Biochemist: Which surface of the target does the binder cover? The target is a PrcB C-terminal domain-containing protein from Eubacteriales, and the binder is an antibody Fv.

The target sequence is: MRHFYRMMTVIILTCIMLCGCSKENPPDKIADTDFTVITGSDIPEELQSLINERKKNPFSLTFTDQSYLYVVRGYGKQSCGGYKITVNDFCKREDGLYFDTELFGPKSDNPDERSSYPYIVIKTEYVDLPVSFSK

The starting design is: VH: EVKLVESGGDLVKPGGSLKLSCAASGFTFSTWTMSWVRQTPDKRLEWVATIDNDGSEIYYPDSVKGRFTISRDNAKNTLYLQIDSLKSEDTAIYFCARDWDEISLEYWGQGTSVTVSS VL: DIVMTQSPATLSVTPGDRVSLSCRASQTISPLLHWYQQKSHESPRLLIKFASVRASGIPSRFSGSGSGSDFTLSINSVEPEDVGVYYCQNAYSFPLTFGGGTKLEIK

Structural biologist: It covers a helix and nearby loops. All the structures and effects on binding here come from computational prediction, not from experiment. H: and L: mark the heavy and light chains, target residues have no prefix, and numbering is sequential along each chain.

On the helix, H:W32 rests against E45 and Q48, H:R98 forms a salt bridge with E45, and H:D101 pairs with K55. In the loops, H:W100 covers G40 and S41, H:D52 and H:D54 meet K56, and L:F94 lies against R114. Each design is built on and compared with the best so far, which I call the reference.

Biochemist: What does H:N53Y + H:D101Y do to the starting design?

Structural biologist: Predicted affinity falls sharply. In the reference, H:N53 hydrogen-bonds to K56, while H:D101 pairs with K55 and both touches and hydrogen-bonds to Y119. Tyrosine adds bulk at both sites and removes the charge facing K55. Either change could hurt, but this design cannot be placed reliably on the target, so its contacts are unknown.

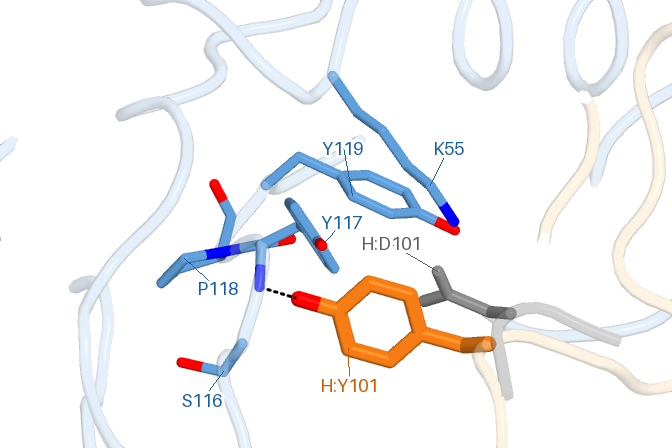
H:D101Y near K55, Y117 and Y119, with the old side chain gray, the new one orange and target residues blue. Only one of the repeated predictions is pictured each time, with dashes for its possible hydrogen bonds; the text goes by what most predictions agree on, which may be fewer bonds.

Biochemist: And H:D101I + L:S56D?

Structural biologist: The predicted effect is negative. Isoleucine cannot reproduce the salt bridge to K55 or the hydrogen bond to Y119, whereas L:S56 only grazes S41 to begin with. That makes the heavy-chain change the likelier cause, though the two are not separated and the new binding geometry is uncertain.

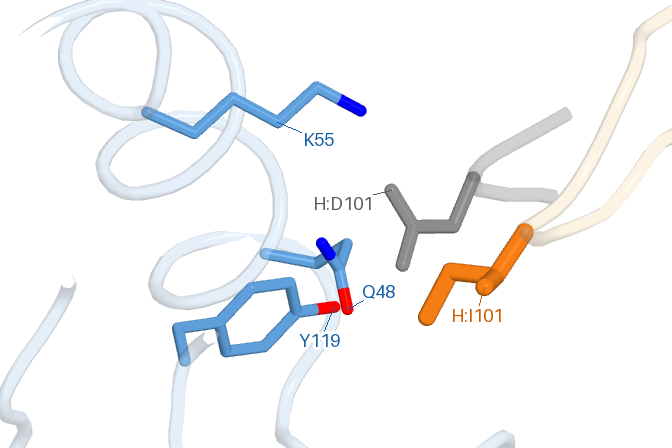
H:D101I with target residues Q48, K55 and Y119.

Biochemist: How does H:G26W + L:Y92V compare?

Structural biologist: Predicted affinity is about the same, so the reference stays. H:G26 brushes E45, and tryptophan there finds no lasting partner. L:Y92 hydrogen-bonds to the backbone of N110, whereas the valine uses its own backbone to bond with R114. The binder shifts, bringing H:T31 against S49 and L:L32 against D112, so gains and losses may cancel.

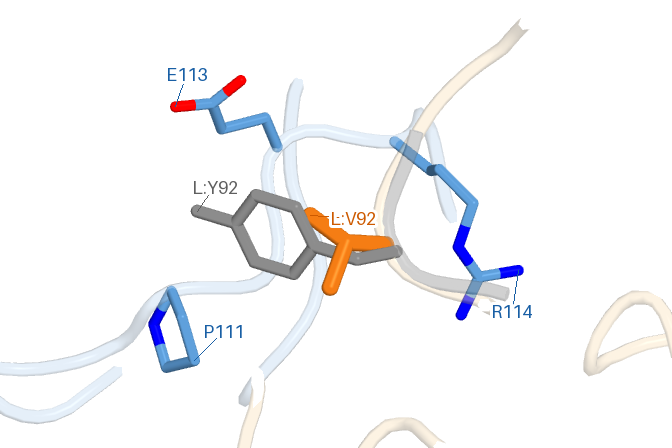
L:Y92V near P111, E113 and R114, with the old binder superimposed on the new pose.

Biochemist: What about L:Y92L alone?

Structural biologist: The predicted effect is neutral, and the change is not kept. Leucine gives up the bond to N110 and only skims D112 and R114, while a shift brings H:I103 against R114. The tyrosine's hydrogen bond therefore seems dispensable.

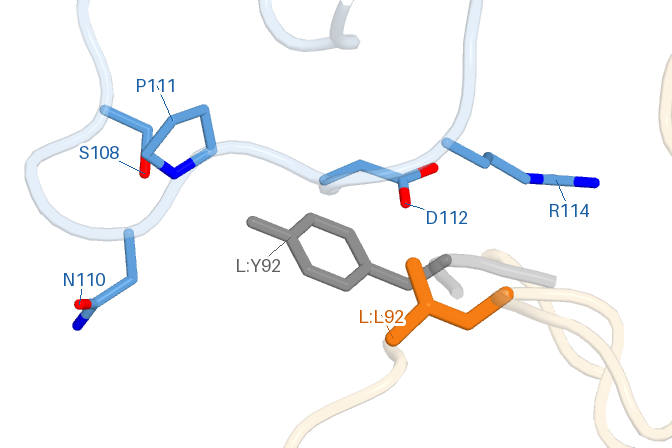
L:Y92L beside the target loop containing N110, D112 and R114.

Biochemist: What happens with H:F27N + H:D101I?

Structural biologist: The pair is predicted to destabilize the complex severely. H:F27 has only marginal contact with E45 in the reference, and isoleucine again removes the acid facing K55. No dependable arrangement emerges. The drop exceeds that of the earlier H:D101I design, perhaps because the phenylalanine supports the shape of CDR-H1, but the contacts do not establish that.

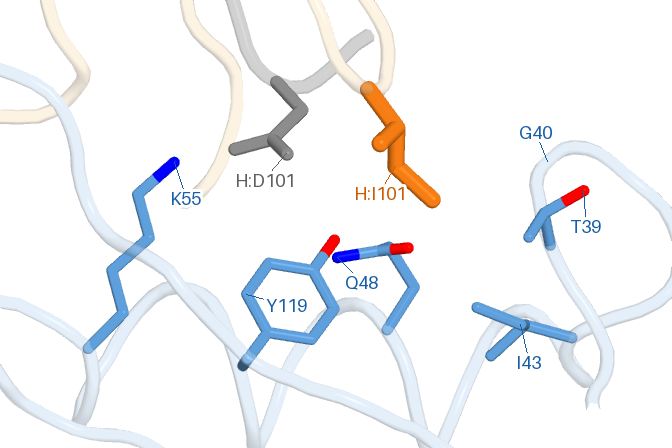
H:D101I among target residues G40, I43, Q48, K55 and Y119.

Biochemist: And H:G26I + H:R98P?

Structural biologist: The modelled interaction is about as strong as before, and neither change carries forward. Neither new residue holds a target contact, so the H:R98 salt bridge to E45 disappears. As the binder moves, H:T31 loses its bonds to S49 and N52, and H:D54 parts from K56. In possible compensation, the H:E1 backbone bonds to E45 and H:F27 settles against E45 and E46.

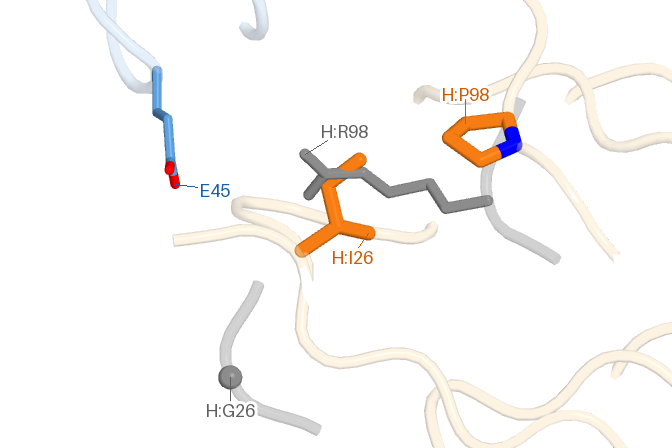
H:G26I + H:R98P with target residue E45.

Biochemist: What does H:W32K give?

Structural biologist: Predicted affinity is much lower. The tryptophan lays a broad ring against E45 and Q48. Lysine might look like a partner for E45, yet the design has no trustworthy placement on the target. This single change isolates the position, and I infer that a thin, charged side chain cannot replace the ring's packing on the helix.

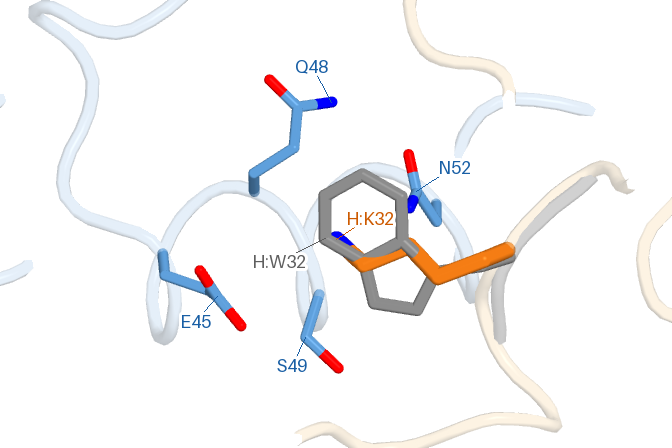
H:W32K near E45, Q48, S49 and N52, with the variant superimposed on the earlier design's pose.

Biochemist: How about H:E57R + L:Y92H?

Structural biologist: The modelled interaction gets far weaker. H:E57 has a salt bridge to K77 and a hydrogen bond to Y117, and L:Y92 bonds to N110; the new residues' contacts cannot be assigned. Arginine would put positive charge near K77, and L:Y92 tolerates other replacements, so I suspect the charge reversal, without being able to clear the histidine.

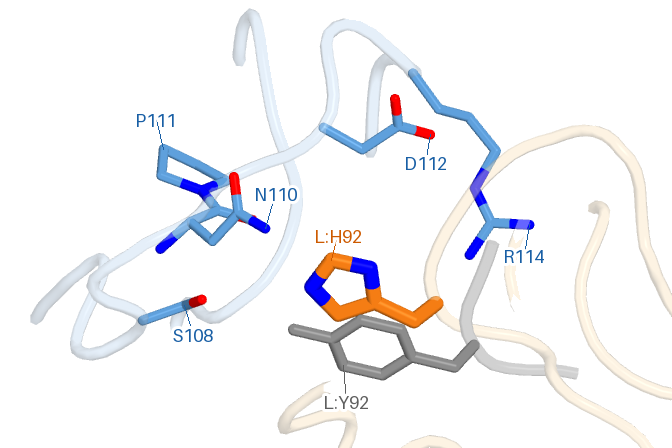
L:Y92H with target residues S108, N110, D112 and R114.

Biochemist: What comes of H:D101E + H:E106A?

Structural biologist: Predicted affinity holds roughly level, leaving the starting design as the reference. The longer glutamate trades the K55 and Y119 contacts for a hydrogen bond to the G40 backbone, and in the shifted complex H:N53 bonds to the N52 backbone. Neither H:E106 nor its replacement engages the target consistently. Keeping an acid in place of H:D101 may matter more than keeping that particular salt bridge.

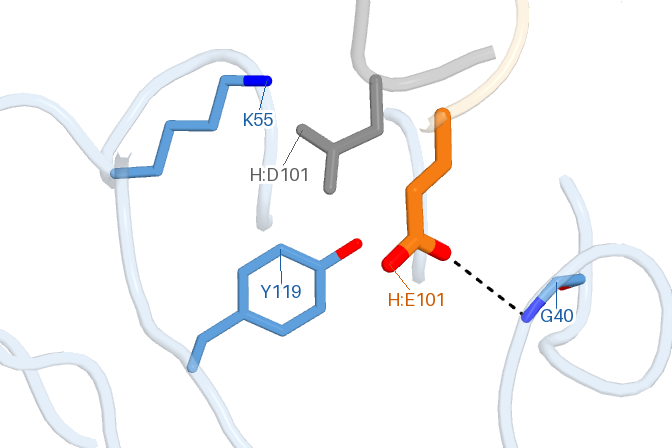
H:D101E with target residues G40, K55 and Y119.

Biochemist: And H:W100Y + L:L32D?

Structural biologist: Predicted affinity rises, and this design becomes the reference. H:W100 lies against G40, S41 and Q48. With the binder repositioned, tyrosine keeps the packing on G40 and Q48 and adds hydrogen bonds to Q48 and the G40 backbone. A smaller ring with a hydroxyl plausibly suits this polar patch. Neither L:L32 nor L:D32 makes a persistent contact here, but the aspartate could still contribute.

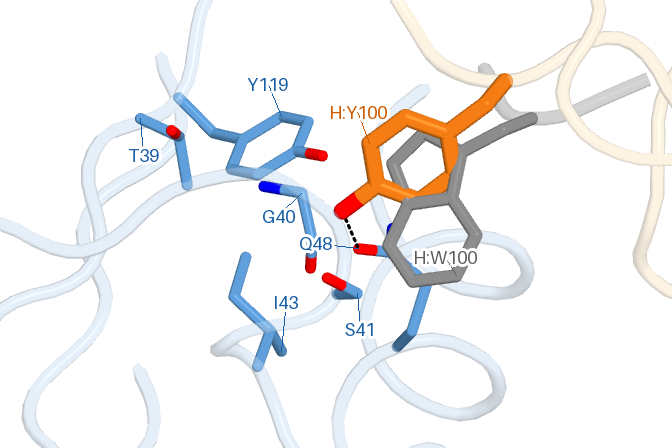
H:W100Y among target residues T39, G40, S41, I43, Q48 and Y119.

Biochemist: On that background, what does H:T31V do?

Structural biologist: It is predicted to stabilize the complex, and it joins the reference. Threonine hydrogen-bonds to S49 and touches E53. Valine, similar in size but nonpolar, sits against Q48 instead and keeps the backbone bond to N52. The binder shifts, so that H:T28 hydrogen-bonds to E45 and H:W32 reaches G40, while H:D52, H:N53 and H:S56 lose their links to K56. A better seating of CDR-H1 on the helix seems to outweigh those losses.

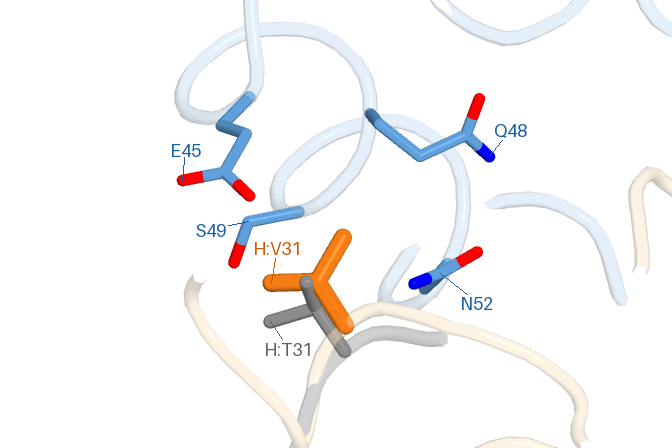
H:T31V near E45, Q48, S49 and N52, with the old binder superimposed on the new pose.

Biochemist: What about H:I103Y?

Structural biologist: The predicted effect is strongly negative. The isoleucine has no regular target partner, while tyrosine lies against R114 and hydrogen-bonds to it. However, the binder moves: H:V31 leaves Q48 for S49, N52 and E53, and H:T28 loses its bonds to E45. The larger side chain apparently gains a local contact at the cost of the fit along the helix.

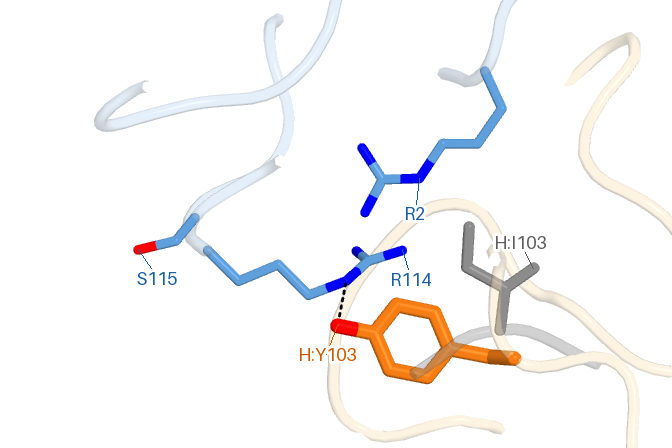
H:I103Y near R2, R114 and S115, with the old binder superimposed on the new pose.

Biochemist: How does H:T28V + H:Y107S fare?

Structural biologist: Predicted affinity falls, so the reference stands. Valine keeps the backbone bond to E45 and rests against it, but lacks threonine's hydrogen-bonding hydroxyl. Serine loses the faint contact of H:Y107 with S41, although H:W32 and H:E106 now reach that residue. The missing hydroxyl is a plausible cause, but removing the tyrosine ring may also matter.

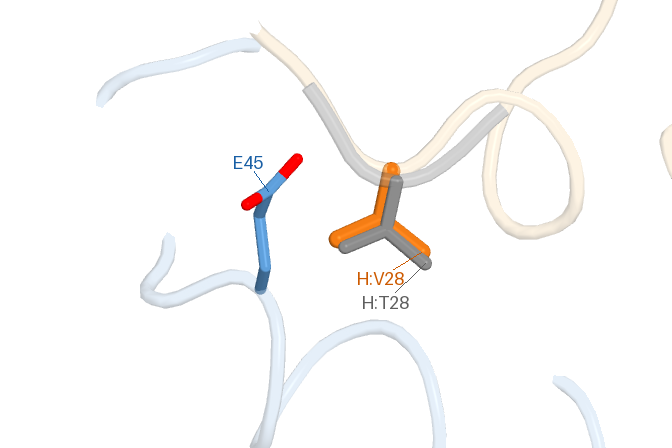
H:T28V with target residue E45.

Biochemist: And L:S30D + L:P31D?

Structural biologist: The modelled interaction gets stronger, and both changes are kept. Neither original residue engages the target steadily. Now L:D31 forms a salt bridge with K84 on a target strand, L:D30 just reaches the same lysine, and the previously introduced L:D32 also pairs with it. An acidic CDR-L1 appears to suit this positive site, though the shares of the new charges and of losing proline are unresolved.

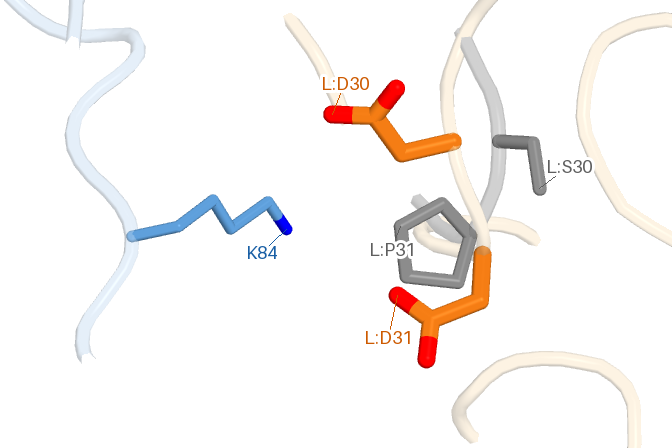
L:S30D + L:P31D with target residue K84.

Biochemist: Which design is best overall?

Structural biologist: The one carrying H:T31V + H:W100Y + L:S30D + L:P31D + L:L32D. Its predicted affinity is far higher than the starting design's, and its interface is modelled with confidence.

Its sequence is: VH: EVKLVESGGDLVKPGGSLKLSCAASGFTFSVWTMSWVRQTPDKRLEWVATIDNDGSEIYYPDSVKGRFTISRDNAKNTLYLQIDSLKSEDTAIYFCARDYDEISLEYWGQGTSVTVSS VL: DIVMTQSPATLSVTPGDRVSLSCRASQTIDDDLHWYQQKSHESPRLLIKFASVRASGIPSRFSGSGSGSDFTLSINSVEPEDVGVYYCQNAYSFPLTFGGGTKLEIK

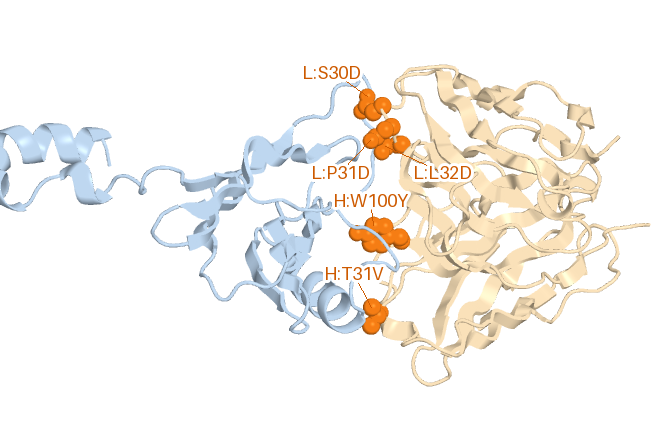
The whole final complex, with the target pale blue, the binder pale orange and side chains that differ from the start as orange spheres.

Biochemist: So what does this target want from a binder?

Structural biologist: Along the helix, the predictions favor a hydrogen-bonding H:T28 at E45, a small nonpolar H:V31 against E45 and Q48, and the large aromatic H:W32 over G40 and Q48. Beside them, they favor a polar ring, H:Y100, which in the final complex lies against T39, G40 and I43 and bonds to Y119. Acids suit the target's lysines, with H:D101 at K55 and L:D31 and L:D32 at K84. Around these, H:E57 meets Y117, L:K49 pairs with D42, and the rings of H:Y59 and L:F94 rest on R114.

The predictions argue against lysine in place of H:W32 and tyrosine in place of H:I103. Less directly, because those changes come in pairs, they disfavor hydrophobic replacements for H:D101 or H:T28 and a charge reversal at H:E57. L:Y92 and the contacts with K56 look more negotiable. Overall, they favor added contacts that preserve the fit of CDR-H1 on the helix.